The starting design was an antibody Fv modelled against a cupin domain-containing protein from Halomonas. It sat on the target mainly through the heavy-chain loop CDR-H2 and the light-chain loop CDR-L3.

Target sequence, possibly a single domain: MGAGFARWEGAEVAWTVLYDEVIFVIEGELEVTAAGETHRVTPGQMLWIPEGTELIYGGQALFGYALYPGNWKALHGME

Starting Fv: VH: EVQLVESGGGLVKPGGSLKLSCAASGFTFSKHDMSWVRQTPEKRLELVAHILPKGKLTYYPDTVKGRFTISRDNAKNTLYLQMSSLKSEDTAMYYCTRDGYGGFILGYWGQGTTLTVSS VL: DIVMTQSHKFMSTSVGDRVSITCKASQDINDFFAWYQQRPGQSPKLLIYSADTRHTGVPDRFTGSGSGTDFTFTISSVQAEDLAVYYCQQQYRLPTTFGGGTKLEIK

Predicted structure:
Amino acid sequence: MGAGFARWEGAEVAWTVLYDEVIFVIEGELEVTAAGETHRVTPGQMLWIPEGTELIYGGQALFGYALYPGNWKALHGME
Amino acid sequence: EVQLVESGGGLVKPGGSLKLSCAASGFTFSKHDMSWVRQTPEKRLELVAHILPKGKLTYYPDTVKGRFTISRDNAKNTLYLQMSSLKSEDTAMYYCTRDGYGGFILGYWGQGTTLTVSS
Amino acid sequence: DIVMTQSHKFMSTSVGDRVSITCKASQDINDFFAWYQQRPGQSPKLLIYSADTRHTGVPDRFTGSGSGTDFTFTISSVQAEDLAVYYCQQQYRLPTTFGGGTKLEIK
């Protein structure tokens, strides 16, 4: 299991997640677009993102995350 | 070796329709973002459409939204662009592109196919 | 949309010279930035991503620098095959957008 904190600073990034992930917003608002619907995640909310979800990240937020597996980069040849 | 080969370009009247194809090889097609990017006669590069690996999420700039549809057939390693309501402004070389490092980092480009829209 | 401006449409240089090409973004884009090369009659080719990281197989003479709004692409010792148009690109906001290109001519 990997875990950490990240700051999203307004970039709009298309990504297919390679892990199962939970995110929880500490400050600001994270925008997650999936399947044509935009979810706004605010402080005190969390979002479950299963592996393989196709999404666009946006917004500006400080958020925490936990993901599985923690060695996902090695498993996908990214390290 | 990554290879991307576009086809289906041609001459079309304004208001017409055309479908472009891109045959992909040399990589696991189903694991990569794909895009169509066009180069106008003035040599400007413009994103036309983007599609994620499973084909469930797509993106279009406003200039083509509602007129163009990107799709993929992962069993055939083929990317498509269905274009309709074509305008003279759509005249361009159309490139099939694959991501290099995620996002809109366009790591690999085909040789292009030309669309001309004229009355 | 974020506008990417390459103020020089043309530059002329000689083999062995150092040359720099600049690109300015209309807003802060951090390092969500790439450089592409398009040789005559060819499709564009990725050179640099994340502002300063070379794509696989790109020679060491090609470097990128900058962050925020001002970006620079440098060829440390120009070769004859570097005759091309160079494009910058931002990937910070959708839609991704490109500069107008800078044509490098080799004497």

Residues are numbered sequentially along each chain, without an antibody numbering scheme. Heavy-chain L52, K54, K56 and L57 gathered around target strand residue E54, while heavy-chain P53 touched target T16. Light-chain Y92, R93 and L94 followed the target from E9 to E12, and light-chain F32 rested against target A11.

All structures and outcomes here came from computer prediction, with nothing measured in an assay. Each trial added mutations to the baseline, the best design up to that point, and was compared with it.

Trial 1 combined heavy-chain L57→F with light-chain R93→E. Predicted affinity decreased sharply, and the baseline stood. The leucine had lain against target E54, L55 and I56, and the arginine had touched target E12 and hydrogen-bonded to the G10 backbone. The variant could not be placed reliably, so its contacts are unknown. A rigid ring may have crowded the strand, or the new glutamate may have repelled target E12.

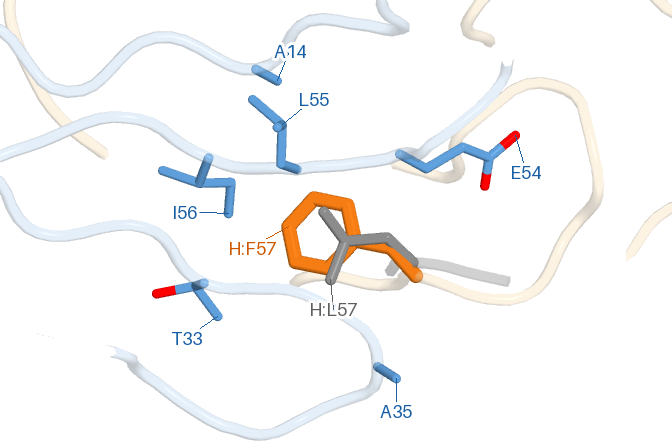
Heavy-chain L57→F on the earlier pose near target E54, L55 and I56, with the old side chain gray, the new one orange and the target blue. The close-ups each come from a single predicted structure, whose polar contacts are dashed; the discussion ignores those that don't recur across predictions.

In trial 2, light-chain Y92→F and R93→K together increased predicted affinity. Losing the tyrosine hydroxyl removed a hydrogen bond to the target E9 backbone, but phenylalanine still covered target G10 and A11 and kept the main-chain bond with E12. Lysine preserved arginine's contacts and added a salt bridge to target E12. That charge pairing could explain the gain, although neither mutation was tested alone. Both entered the baseline.

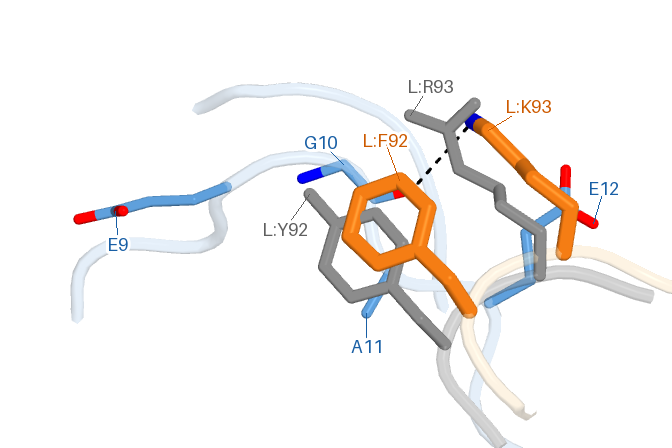
Light-chain Y92→F and R93→K beside target E9, G10, A11 and E12.

Trial 3 introduced heavy-chain H50→L and K56→H, and predicted affinity fell steeply. The original histidine had only grazed target A14, while the lysine had bonded to target E54 through its backbone. No dependable complex emerged. Losing a positive charge near that glutamate may have mattered, as may a change in how the loop was supported. Neither mutation was kept.

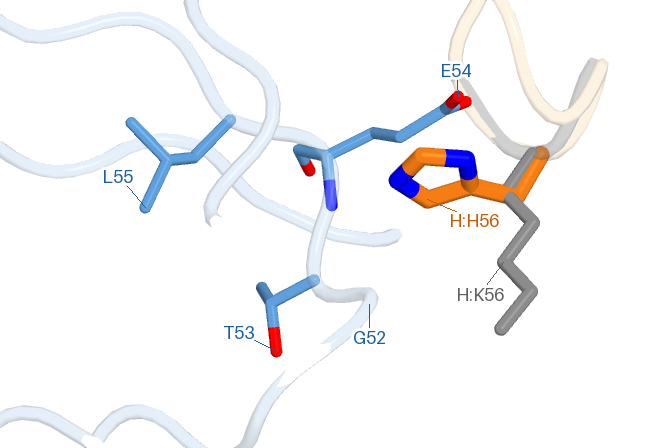
Heavy-chain K56→H, overlaid on the earlier pose, near target G52, E54 and L55.

Light-chain K93→H and L94→V, in trial 4, brought a large decrease in predicted affinity and were discarded. The lysine had supplied the salt bridge to target E12, and the leucine had spanned target E12 and I56. The new arrangement was too uncertain to read, but both replacements are shorter and histidine is mostly uncharged, so reach and charge may both have suffered.

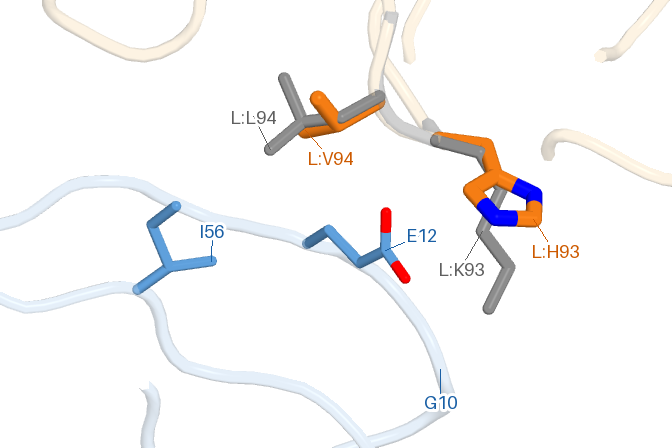
Light-chain K93→H and L94→V on the earlier pose, with target G10, E12 and I56.

Trial 5 paired heavy-chain G55→R with G102→Y in CDR-H3. Again predicted affinity dropped far below the baseline, which was retained. The first glycine had made a backbone hydrogen bond to target E54, and the second had no lasting contact. The variant's position was unresolved. Glycine permits tight turns and takes little room, so either bulky replacement could have distorted a loop.

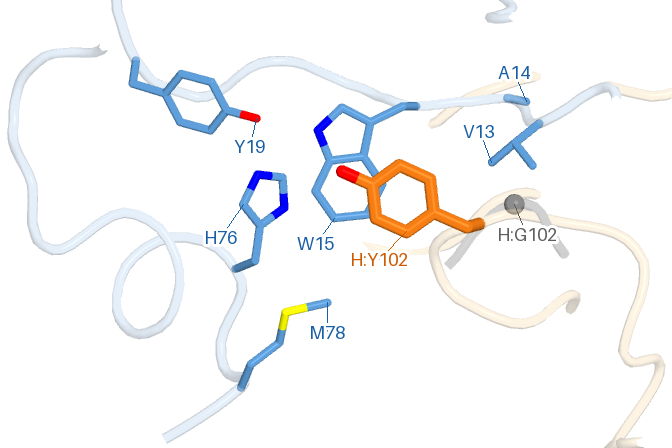
Heavy-chain G102→Y, superimposed on the earlier pose, near target A14, W15, H76 and M78.

With heavy-chain P53→Y and light-chain L94→Y, trial 6 lowered predicted affinity greatly. The proline had touched target T16, and the leucine had fitted against target E12 and I56. One or both rings may have been too large, though no trustworthy geometry was available to show it. The pair was dropped.

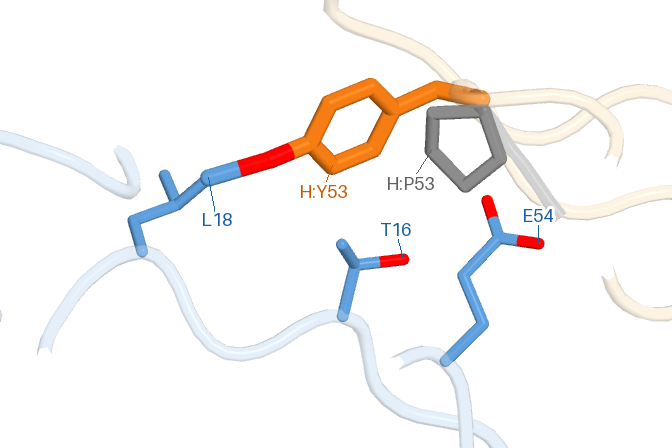
Heavy-chain P53→Y with target T16, L18 and E54.

Trial 7 made heavy-chain L57→M and light-chain L94→V, and predicted affinity decreased. Methionine reached target T33 but lost L55. Valine kept the backbone bond to target E12 while losing leucine's side-chain contacts with E12 and I56, apparently being too short. Either loss could have contributed, and both leucines stayed. Because valine allowed a defined complex here, light-chain K93→H probably shared responsibility for the larger drop in trial 4.

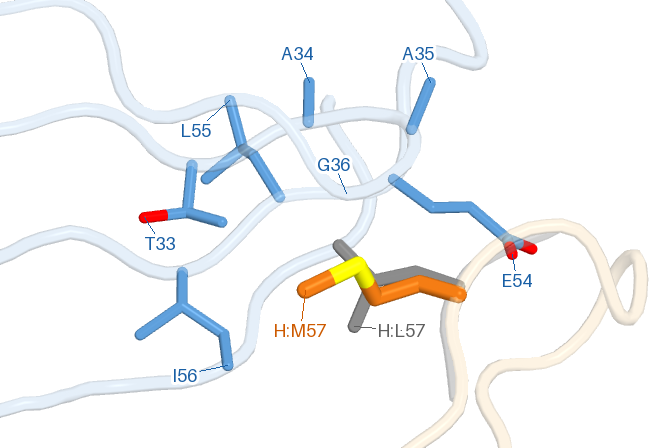
Heavy-chain L57→M among target T33, E54, L55 and I56.

In trial 8, heavy-chain K56→G and light-chain F92→D caused a steep decrease in predicted affinity and were set aside. The lysine had sat by target E54, and the phenylalanine had covered target G10 and A11. The model found no convincing placement. Plausibly, glycine loosened CDR-H2 and removed a useful charge, while aspartate replaced a nonpolar surface with an acid near target E9 and E12.

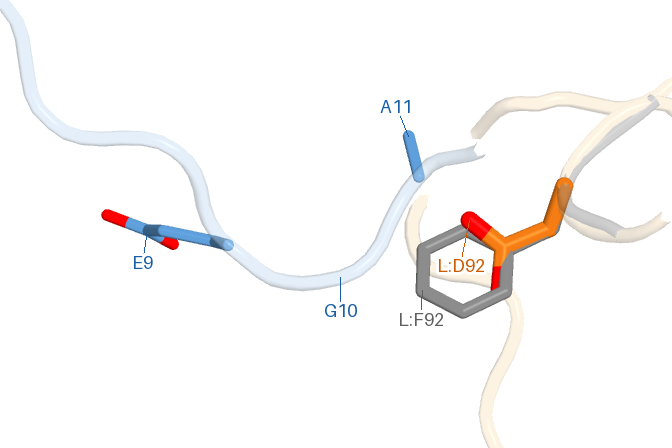
Light-chain F92→D on the earlier pose beside target E9, G10 and A11.

Trial 9 changed only light-chain L94→K. Predicted affinity went down, so leucine remained. Lysine kept the main-chain bond to target E12, added a hydrogen bond to that residue's backbone and still touched target I56. However, it lost the close fit against E12 and formed no salt bridge. Leucine's branched, nonpolar shape seemed more valuable here than the extra polar contact.

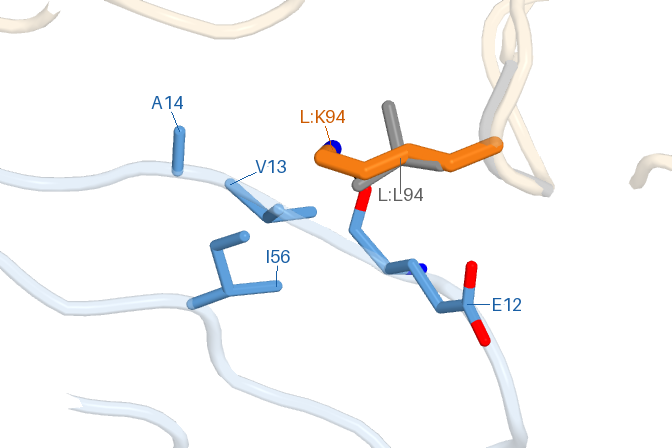
Light-chain L94→K with target E12, V13, A14 and I56.

Predicted affinity increased when trial 10 brought in heavy-chain P53→L and G102→N. Leucine maintained the contact with target T16 and gained a backbone hydrogen bond to target E54. Unlike proline, leucine has an amide hydrogen to donate, which may explain the new bond. The asparagine, like the glycine, had no consistent target contact, but an indirect contribution could not be excluded. Both were carried forward.

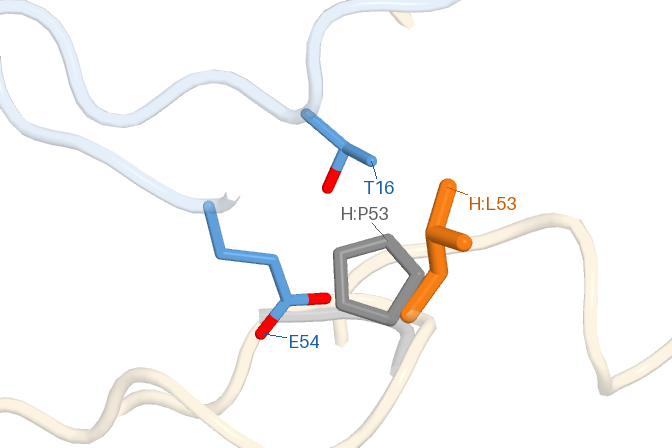
Heavy-chain P53→L next to target T16 and E54.

Trial 11 tested heavy-chain L52→F and L53→M, which decreased predicted affinity. Phenylalanine kept leucine's contacts with target A14, W15 and E54 and added L55. Methionine preserved the contact with target T16 and the bond to E54. These contacts did not explain the decline, a reminder that touching more residues need not mean fitting better. The baseline was unchanged.

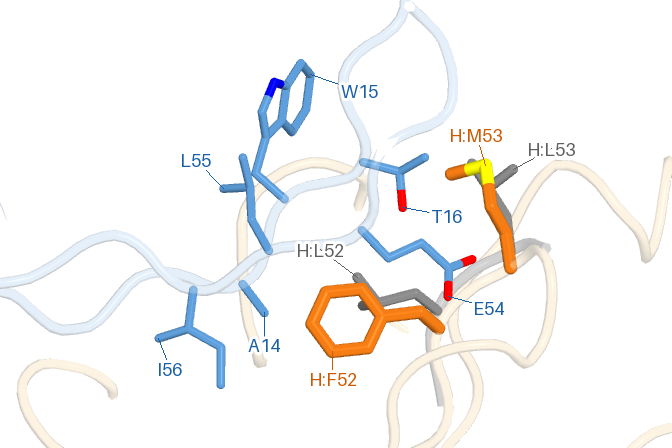
Heavy-chain L52→F and L53→M against target A14, W15, T16, E54 and L55.

The single mutation in trial 12, heavy-chain K54→Y, raised predicted affinity and joined the baseline. Tyrosine retained lysine's contacts with target G52 and E54, including the backbone bond, and extended to target T16 and L18. Its broad ring probably covered this partly nonpolar patch better. Elsewhere, heavy-chain K31 gained contact and a hydrogen bond with target H76, and heavy-chain L53 gained a backbone bond to target T16. The salt bridge between light-chain K93 and target E12 disappeared, so the improvement did not require it.

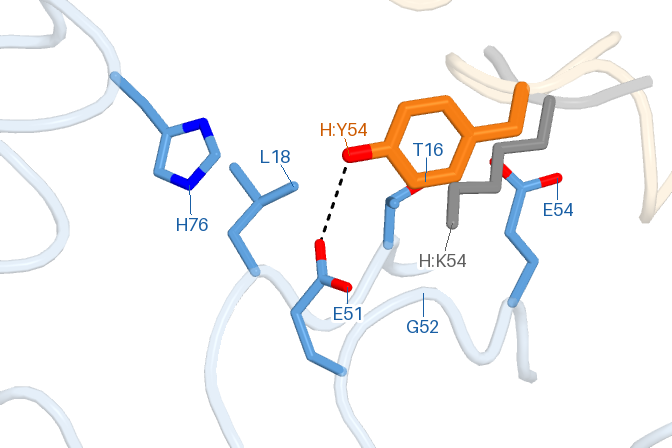
Heavy-chain K54→Y with target T16, L18, G52, E54 and H76.

Trial 13 combined heavy-chain Y101→R with light-chain N30→Q, leaving predicted affinity essentially unchanged. Arginine kept tyrosine's contact with target M78 and added W15. Glutamine hydrogen-bonded to the backbone of target E9, a residue the shorter asparagine had only brushed. Meanwhile, heavy-chain K31 traded its side-chain interactions with target H76 for a bond to that residue's backbone. Gains and losses may have cancelled, and neither mutation was adopted.

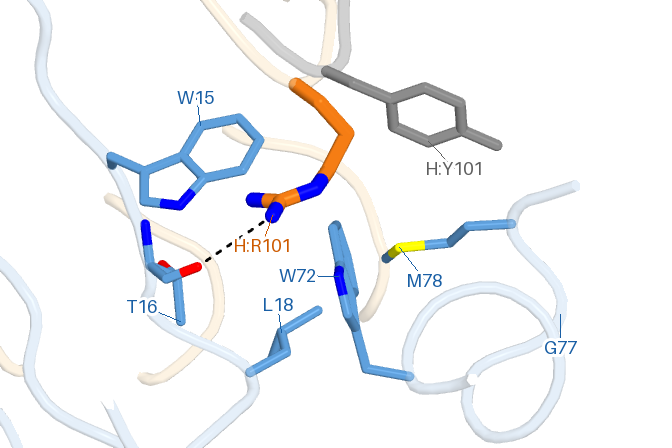
Heavy-chain Y101→R near target W15, G77 and M78.

Trial 14 returned to heavy-chain L57→M, this time alone, and predicted affinity decreased. Methionine preserved the contacts with target E54, L55 and I56 and also reached A34. With no contact lost, the cause was unclear, though a more flexible side chain may have fitted the strand less snugly. Leucine was retained.

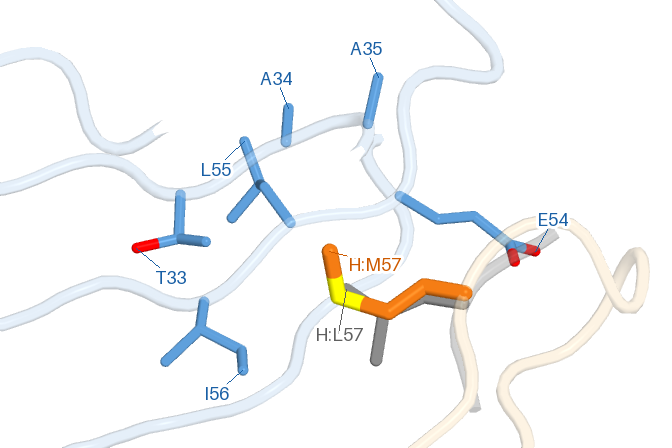
Heavy-chain L57→M beside target A34, E54, L55 and I56.

Heavy-chain L53→I and light-chain F92→L reduced predicted affinity in trial 15. Isoleucine still touched target T16 and bonded to E54, but lost the contact with L18 and the backbone bond to T16. The light-chain leucine kept target A11 and the E12 bond but no longer covered G10. Both replacements were nonpolar, suggesting that shape mattered, though their effects could not be separated. Neither was kept.

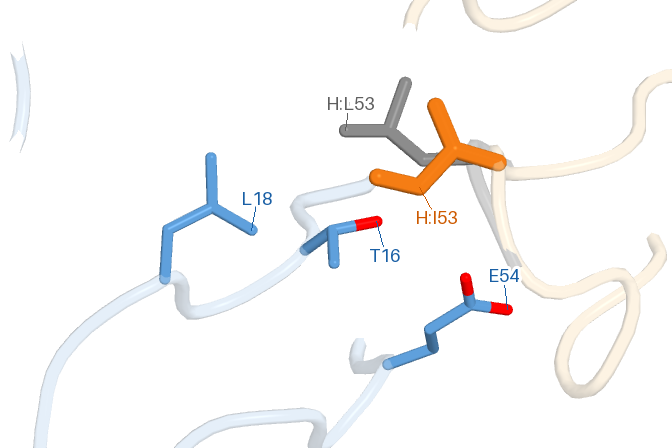
Heavy-chain L53→I with target T16, L18 and E54.

Trial 16 made heavy-chain K56→D, and the decrease in predicted affinity was large. Lysine had hydrogen-bonded to the target G52 backbone, rested against target E54 and bonded to it through the main chain. The variant had no reliable binding geometry. Aspartate cannot donate lysine's side-chain hydrogen bond and may have repelled the glutamate. A need for a long, positive side chain would also fit the earlier histidine and glycine results. Lysine stayed.

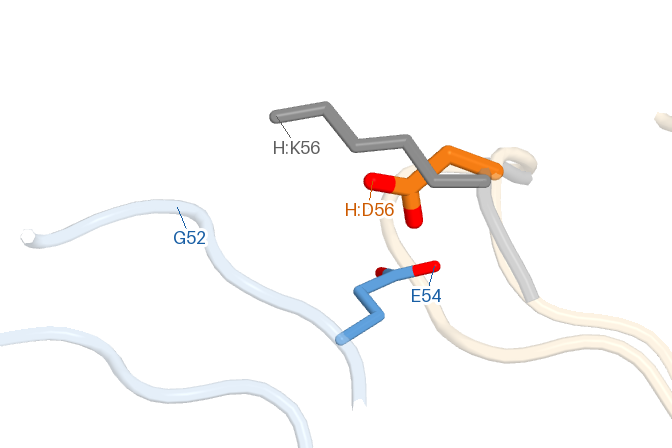
Heavy-chain K56→D, laid onto the earlier pose, near target G52 and E54.

The best design was the baseline from trial 12, carrying heavy-chain P53→L, K54→Y and G102→N and light-chain Y92→F and R93→K. Its predicted affinity was far above the starting design's, and its interface was modelled with confidence.

Final Fv: VH: EVQLVESGGGLVKPGGSLKLSCAASGFTFSKHDMSWVRQTPEKRLELVAHILLYGKLTYYPDTVKGRFTISRDNAKNTLYLQMSSLKSEDTAMYYCTRDGYNGFILGYWGQGTTLTVSS VL: DIVMTQSHKFMSTSVGDRVSITCKASQDINDFFAWYQQRPGQSPKLLIYSADTRHTGVPDRFTGSGSGTDFTFTISSVQAEDLAVYYCQQQFKLPTTFGGGTKLEIK

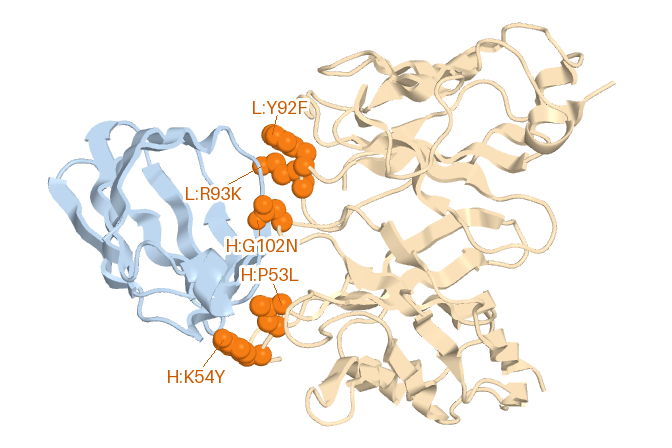
The final complex, with the target pale blue, the binder pale orange and side chains that differ from the start as orange spheres.

Against this target, the predictions favor a CDR-H2 that makes backbone hydrogen bonds to target E54 and covers the surrounding surface. That means leucines at heavy-chain 52, 53 and 57, tyrosine at heavy-chain 54 reaching target T16 and L18, and lysine at heavy-chain 56 beside target G52 and E54. At the edges, heavy-chain K31, Y101 and N102 met target H76, M78 and W15, respectively.

In CDR-L3, they favor an aromatic ring at light-chain 92 over target G10 and A11, a long positive side chain at light-chain 93 by target E12, and leucine at light-chain 94 reaching target I56. They disfavor acids near the target's glutamates and replacements for the well-fitted leucines, even ones that add contacts. The evidence is clearest for heavy-chain 54, 56 and 57 and light-chain 94, which were mutated alone, while the other preferences rest on paired mutations.